The starting design is a nanobody modelled against a SixA phosphatase family protein from Parolsenella catena. All structures and binding outcomes here come from computation, and none has been measured. Residues are numbered sequentially along each chain, without an antibody numbering scheme.

Target sequence: MARTLILVRHGKAQKPQLGLADADRALVPGAAEALAATYRTAFALLRGMESAELWVSPALRARQTAAQVSRALVGNGVKIGADRELPCLLEQDVDAFHKLIEQSAEDTCIVAVGHIPFMEDELVDLTG

Starting nanobody: QVQLVESGGGLVQPGRSLRLSCAASGYTFPIYYMAWYRQAPGKQRELVASIISSGSTRYADSVKGRFTISRDNGKNTVYLQMNSLKPEDTAVYYCNVFGPEYWGQGTQVTVSS

Predicted structure:
Amino acid sequence: MARTLILVRHGKAQKPQLGLADADRALVPGAAEALAATYRTAFALLRGMESAELWVSPALRARQTAAQVSRALVGNGVKIGADRELPCLLEQDVDAFHKLIEQSAEDTCIVAVGHIPFMEDELVDLTG
Amino acid sequence: QVQLVESGGGLVQPGRSLRLSCAASGYTFPIYYMAWYRQAPGKQRELVASIISSGSTRYADSVKGRFTISRDNGKNTVYLQMNSLKPEDTAVYYCNVFGPEYWGQGTQVTVSS
Repeated sequence: MARTLILVRHGKAQKPQLGLADADRALVPGAAEALAATYRTAFALLRGMESAELWVSPALRARQTAAQVSRALVGNGVKIGADRELPCLLEQDVDAFHKLIEQSAEDTCIVAVGHIPFMEDELVDLTG
Repeated sequence: QVQLVESGGGLVQPGRSLRLSCAASGYTFPIYYMAWYRQAPGKQRELVASIISSGSTRYADSVKGRFTISRDNGKNTVYLQMNSLKPEDTAVYYCNVFGPEYWGQGTQVTVSS
């Protein structure tokens, strides 16, 4: 079995503002509910998997997005195995990210929640 | 569908401690993200601390070293141990899960001589 890697960029968040640290930018009102509706259908492709690991950027907008991913996985019968907050997803450290993937079990399903452009460069790669 | 019930607030003197709890019911699996926010009169609601299901935490700078967030995944309950309380900690404290629209009713903490 090959690894399954799903890359999720965070949902719509507050724009940069004076006095607001980037890591503290939250999802805008309504974004979490819109993601919940979309993800319920999108993550149906993982039905039949026993579990998935959830890897999340430490930014607030990514944590809030991951909460919706978690609801969608559970709603599709997929357990959340391990979860991790990974600074490399915020810092866009591709080498560190790839090293962590290499250290994971070969049949692992990983859902990673991060940021553009990192997520655009890594594109969703589902092998099953 | 998730109902949030906060408790543990009250009136205390500066330097004392309080322990807040929030029980989330109506959901049987561990909730991934749980957080405490607070809102002082005339101010915007601000994040105090958050914790994810693995136990990883994050704190506002103003409370770091004094407050400790923890959780019991089996009960979907999040706690906030608040030590060395200051008058500037006076606020309504809110439990939050899932995202920015899902709040409890809040519990008042007042730190005053």

The binder lies across several target helices and neighbouring strands. In CDR1, Phe29 rests on the target's Val74, Tyr32 on its Leu54, Ala66, Ala67, Ser70 and Asp83, and Tyr33 on its Leu60 and Arg63. CDR2 serines hydrogen-bond to the target's Arg63, Asp83 and Glu85, while binder Arg58 forms a salt bridge with target Asp24. In CDR3, Phe98 and Glu101 hydrogen-bond to the target's Gln68 and Gly30, respectively.

## Variant 1

Is Ser54Thr with Pro100Ser a predicted upgrade over the starting design? No, it is a predicted downgrade. Binder Ser54 in CDR2 hydrogen-bonds to target Asp83, while Pro100 in CDR3 grazes target Leu27, Val28, Ala32 and Gln64. The variant cannot be placed reliably, so its contacts offer no explanation. Losing proline's rigidity may loosen the loop.

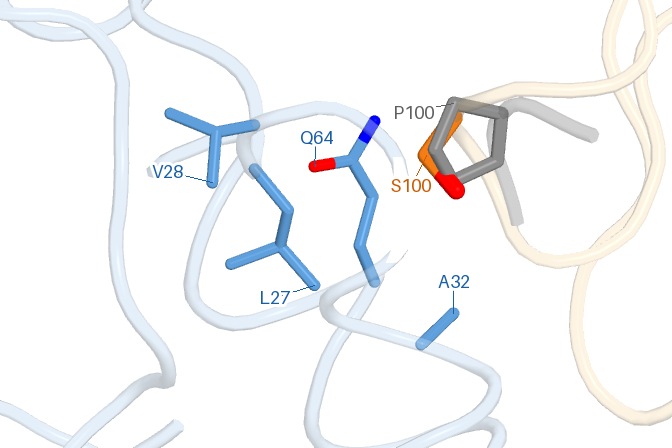
Pro100Ser near target Leu27, Val28, Ala32 and Gln64, with the old side chain gray, the new one orange and target residues blue. Here and below, any dashes link polar atoms that lie close in one sampled model; only those that persist from model to model count as bonds in the text.

## Variant 2

What verdict does Phe29Ile with Phe98Tyr earn? Unfavourable: predicted binding goes down. Binder Phe29 covers target Val74, and Phe98 lies against target Arg71 while its backbone bonds to Gln68. No dependable binding mode emerges. Isoleucine may cover less surface than a ring, or tyrosine's hydroxyl may fit poorly. The starting design stays.

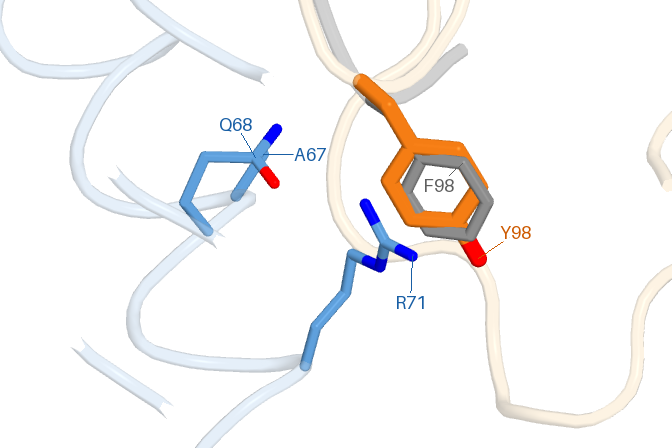
Phe98Tyr beside target Ala67, Gln68 and Arg71.

## Variant 3

Is Tyr27Phe with Glu101Leu a gain or a loss? Seemingly a loss in predicted binding. Binder Tyr27 in CDR1 only brushes target Arg71 and Val74, whereas Glu101 hydrogen-bonds to the backbone of target Gly30. Leucine's side chain cannot make such a bond, which may matter, but the variant's placement is too uncertain to tell.

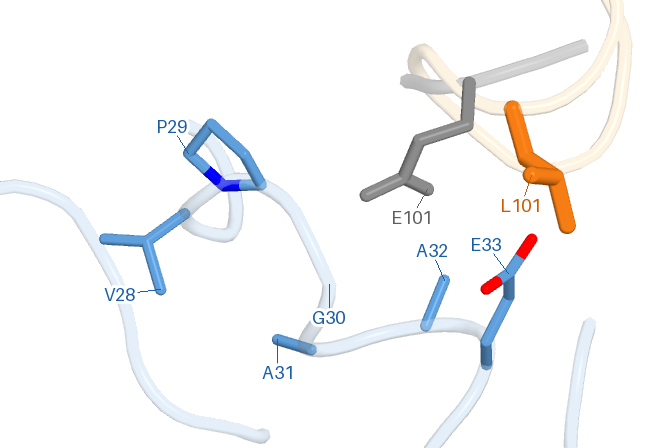
Glu101Leu near target Pro29, Gly30 and Glu33.

## Variant 4

With Ser56Phe and Pro100Ser, would the modelled complex be more or less stable? Less stable, by prediction. Binder Ser56 in CDR2 hydrogen-bonds to target Glu85, and Pro100 makes only glancing contact. The variant finds no convincing pose. A bulky ring may crowd this charged patch, though Pro100Ser, shared with variant 1, could also be responsible.

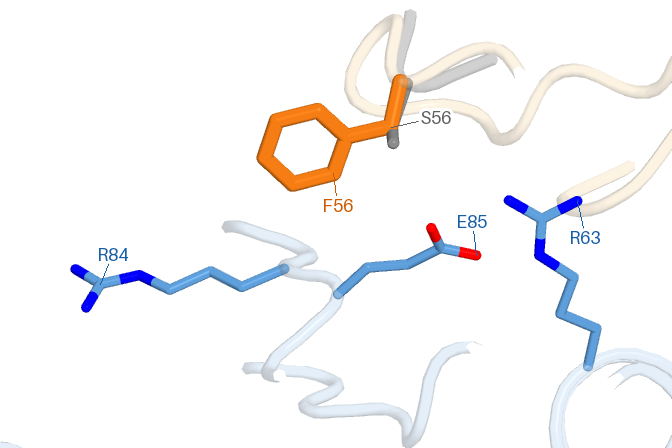
Ser56Phe beside target Arg63, Arg84 and Glu85.

## Variant 5

Do Phe29Tyr and Ser50Thr make a better or a worse binder? A far better one is predicted. Binder Tyr29 keeps the old ring's contact with target Val74, adds packing on Ile80 and hydrogen-bonds to that loop residue's backbone. Thr50 in CDR2 preserves serine's bond to target Arg63, and binder Glu101 gains one to the backbone of target Ala31.

Tyrosine plausibly suits this site because it brings a hydroxyl to exposed backbone while still covering nonpolar side chains. Both replacements carry forward in the best design so far.

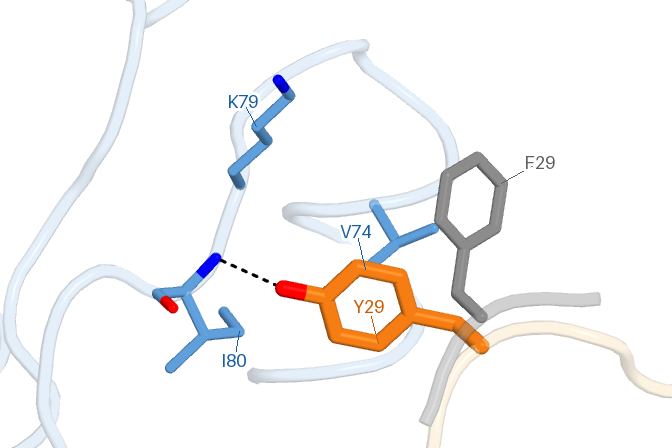
Phe29Tyr beside target Val74, Lys79 and Ile80.

## Variant 6

Does Ile51Arg with Arg58Trp impair binding? Yes, predicted binding is badly impaired. In CDR2, Ile51 skims target Arg63, and Arg51 finds no lasting partner. Binder Arg58, although close to the like charge of target Arg63, pairs with Asp24 and bonds to the backbones of Ala23 and Pro58.

Trp58 hydrogen-bonds to target Asp24 and packs on it and Leu60, but gives up the salt bridge and backbone bonds. Binder Tyr29 also loses target Ile80. These losses probably outweigh the added packing.

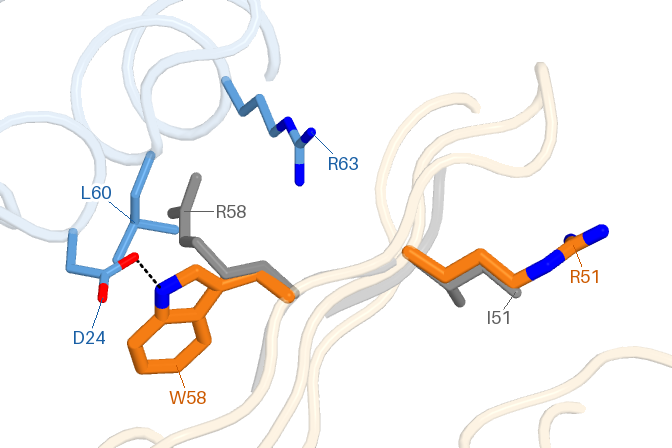
Arg58Trp and Ile51Arg with target Asp24, Leu60 and Arg63.

## Variant 7

Is Thr28Ser with Pro100Phe an upgrade over the best design so far? Yes, it is a predicted upgrade. Neither residue at CDR1 position 28 contacts the target steadily. Binder Pro100, by now resting on target Leu27 and Pro29, gives way to a ring that packs against the helical residues Ala32, Glu33, Ala36 and Arg71.

Small alanines and the carbon stems of charged side chains can seat a flat ring, so Phe100 is the likelier contributor. Binder Tyr33 also gains a hydrogen bond to target Gln64, and framework Leu47 meets target Leu60, although some packing elsewhere is lost. Both replacements are kept.

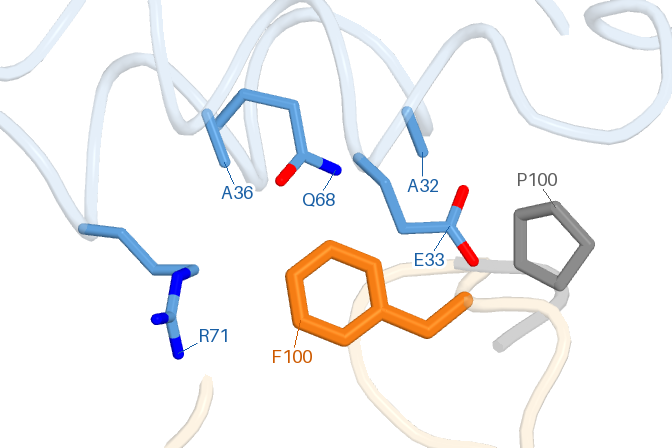
Pro100Phe among target Ala32, Glu33, Ala36 and Arg71.

## Variant 8

What is the verdict on Tyr27Asn with Phe100Trp? Strongly unfavourable: computed binding drops sharply. Binder Tyr27 lightly touches target Arg71 and Val74, while Phe100 occupies the patch around target Ala32 and Ala36. No reliable pose remains. Tryptophan may be too large there, or Tyr27 may help shape CDR1.

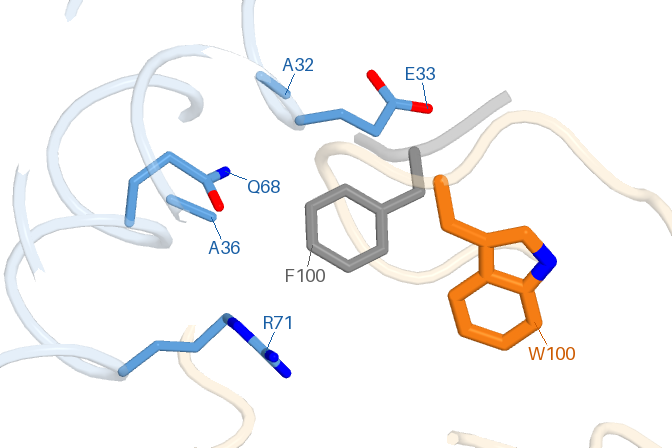
Phe100Trp among target Ala32, Glu33, Ala36 and Arg71.

## Variant 9

Would Tyr27Glu with Ile52Met be a gain or a loss? Seemingly a large loss in predicted binding. Binder Glu27 turns a faint contact with target Arg71 into a salt bridge, and CDR2 position 52 trades packing on target Arg63 for Asp83. The binder shifts, however, and its Tyr32 leaves target Leu54, Ala66 and Ala67 for Val74. The new charge pair apparently cannot repay the loss of that nonpolar seat.

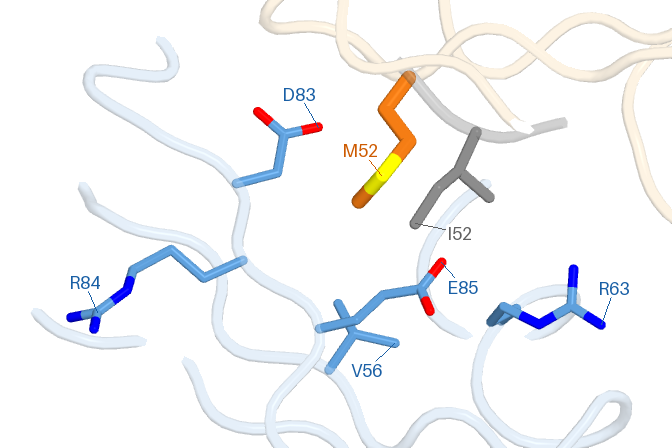
Ile52Met near target Arg63, Asp83 and Glu85.

## Variant 10

Would Ser56Thr with Phe100Met make the modelled complex more or less stable? Much less stable, according to the prediction. Binder Thr56 packs on target Glu85 where serine hydrogen-bonds. Met100 retains target Glu33 but loses the ring's contacts with Ala32, Ala36 and Arg71, and binder Tyr33 loses its bond to target Gln64. A flexible chain seems a poor substitute for a broad ring, though threonine may contribute.

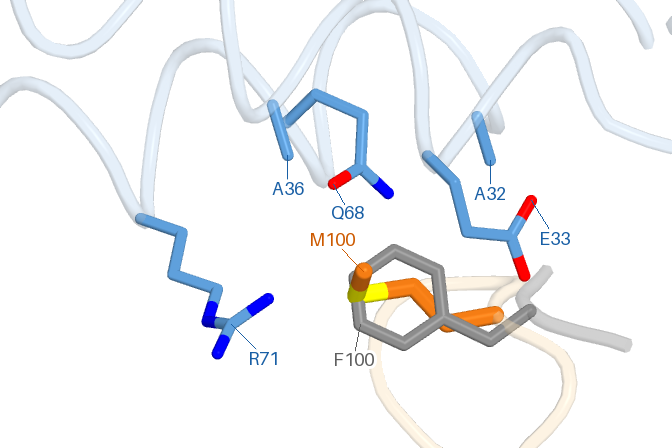
Phe100Met near target Ala32, Glu33, Ala36 and Arg71.

## Variant 11

Is the binder better or worse with Tyr32Arg and Ile52Leu? Far worse, as modelled. Binder Tyr32 spans target Leu54, Ala66, Ala67, Ser70 and Asp83, while Ile52 leans on target Arg63. The variant has no trustworthy placement. Arginine might reach target Asp83, but putting a charge into this largely nonpolar seat is probably costly.

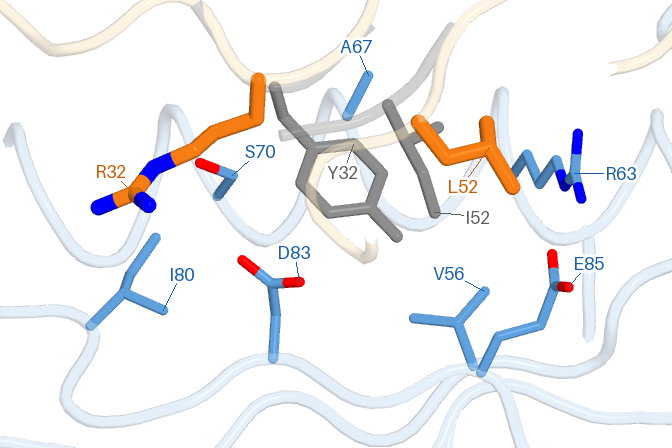
Tyr32Arg and Ile52Leu near target Arg63, Ala67, Ser70 and Asp83.

## Variant 12

Does Tyr32Phe with Tyr33Glu impair binding? Yes, severely, in the prediction. Phenylalanine keeps the ring that binder Tyr32 lays against target Leu54, Ala66 and Ala67, but drops the hydroxyl. Glutamate removes the ring with which binder Tyr33 covers target Leu60 and Gln64, the latter also its hydrogen-bond partner. Charge against leucine looks the harsher change, but without a credible pose the cause stays open.

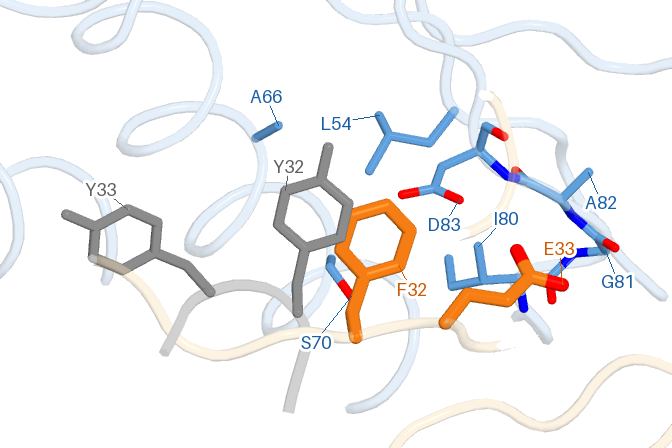
Tyr32Phe and Tyr33Glu, with target Leu54, Ala66, Ser70 and Asp83.

## Variant 13

Is Thr50Ser with Ser56Ala an upgrade over the best design so far? Yes, the prediction is an upgrade. Binder Thr50 now only grazes target Leu60 and Arg63, and the restored serine grazes Leu60 alone. Ala56 gives up the hydrogen bond to target Glu85, sitting lightly by it and Arg63, while the backbone of binder Thr57 gains a bond to target Arg63.

Smaller side chains may let CDR2 settle closer, which would also fit the results with phenylalanine and threonine at 56. Both replacements carry forward. The return to Ser50 further suggests that Tyr29 drove the gain in variant 5.

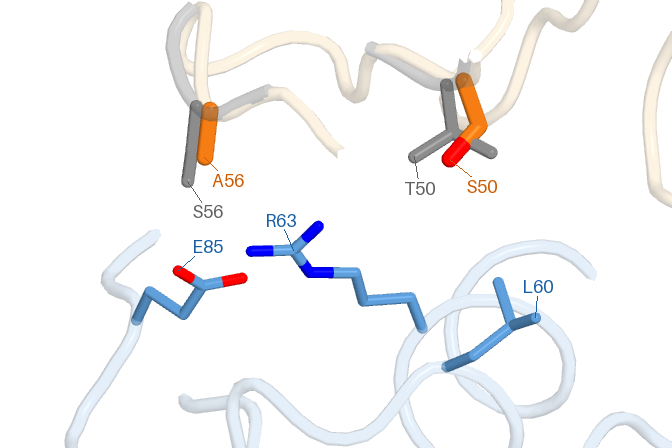
Ser56Ala and Thr50Ser near target Leu60, Arg63 and Glu85.

## Variant 14

What verdict suits Ile52Val with Glu101Arg? Very unfavourable: predicted binding falls steeply. Binder Ile52 packs against target Arg63, and Glu101 rests on target Pro29 while its backbone bonds to Glu33. Valine shortens one side chain and arginine reverses the other's charge. Despite the nearby target glutamate, no convincing complex forms, leaving the contacts unable to explain the drop.

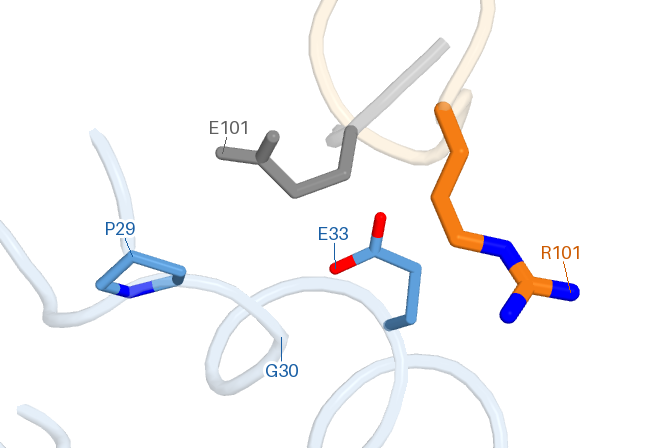
Glu101Arg beside target Pro29, Gly30 and Glu33.

## Variant 15

Is Ser54Arg with Phe100Asp a gain or a loss? Seemingly a heavy loss in predicted binding. Binder Arg54 packs on target Asp83, which serine now scarcely reaches. Asp100 holds no steady contact, probably because it is short, lacks the ring and shares the charge of target Glu33. The pose moves, breaking the hydrogen bonds from binder Tyr29 to target Ile80 and binder Thr57 to target Arg63.

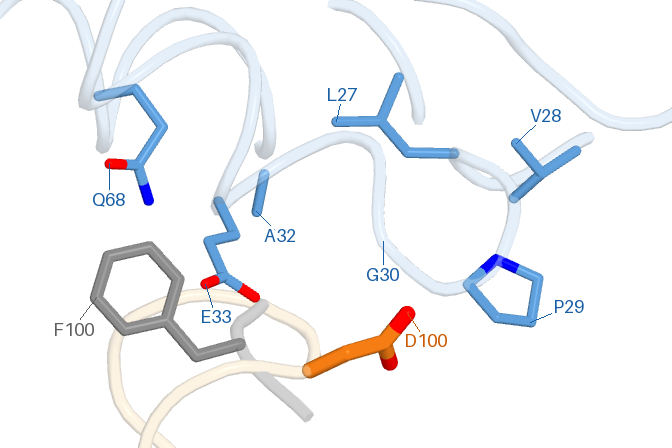
Phe100Asp near target Pro29, Ala32, Glu33 and Gln68.

## What the target wants

The overall best is variant 13, carrying Thr28Ser, Phe29Tyr, Ser56Ala and Pro100Phe. It has a confidently modelled interface and is predicted to bind far better than the start.

Final nanobody: QVQLVESGGGLVQPGRSLRLSCAASGYSYPIYYMAWYRQAPGKQRELVASIISSGATRYADSVKGRFTISRDNGKNTVYLQMNSLKPEDTAVYYCNVFGFEYWGQGTQVTVSS

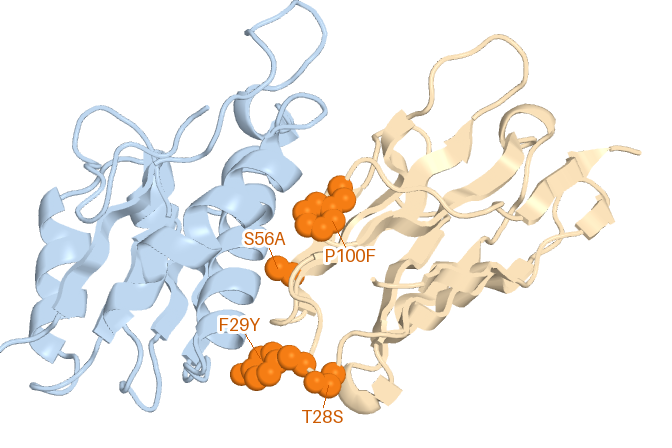
The whole final complex, with the target pale blue, the binder pale orange and side chains that differ from the start as orange spheres.

Because replacements came in pairs, single-position preferences are inferences. The predictions favor aromatic anchors on the binder: Tyr29 at target Val74 and Ile80, Tyr32 over Leu54, Ala66 and Ala67, Tyr33 at Leu60 and Gln64, Phe98 against Arg71, and Phe100 on Ala32, Glu33 and Ala36. In CDR2 they favor Arg58 opposite target Asp24, Ser53 bonding to Asp83, Ile52 against Arg63, and small residues at 50 and 56, which may help the Thr57 backbone reach target Arg63.

They disfavor charges in place of the aromatic anchors, a larger or more flexible substitute for Phe100, bulk at 56, and replacing Glu101 with leucine or arginine. An added salt bridge appears to be a poor trade if it comes with unseating Tyr32.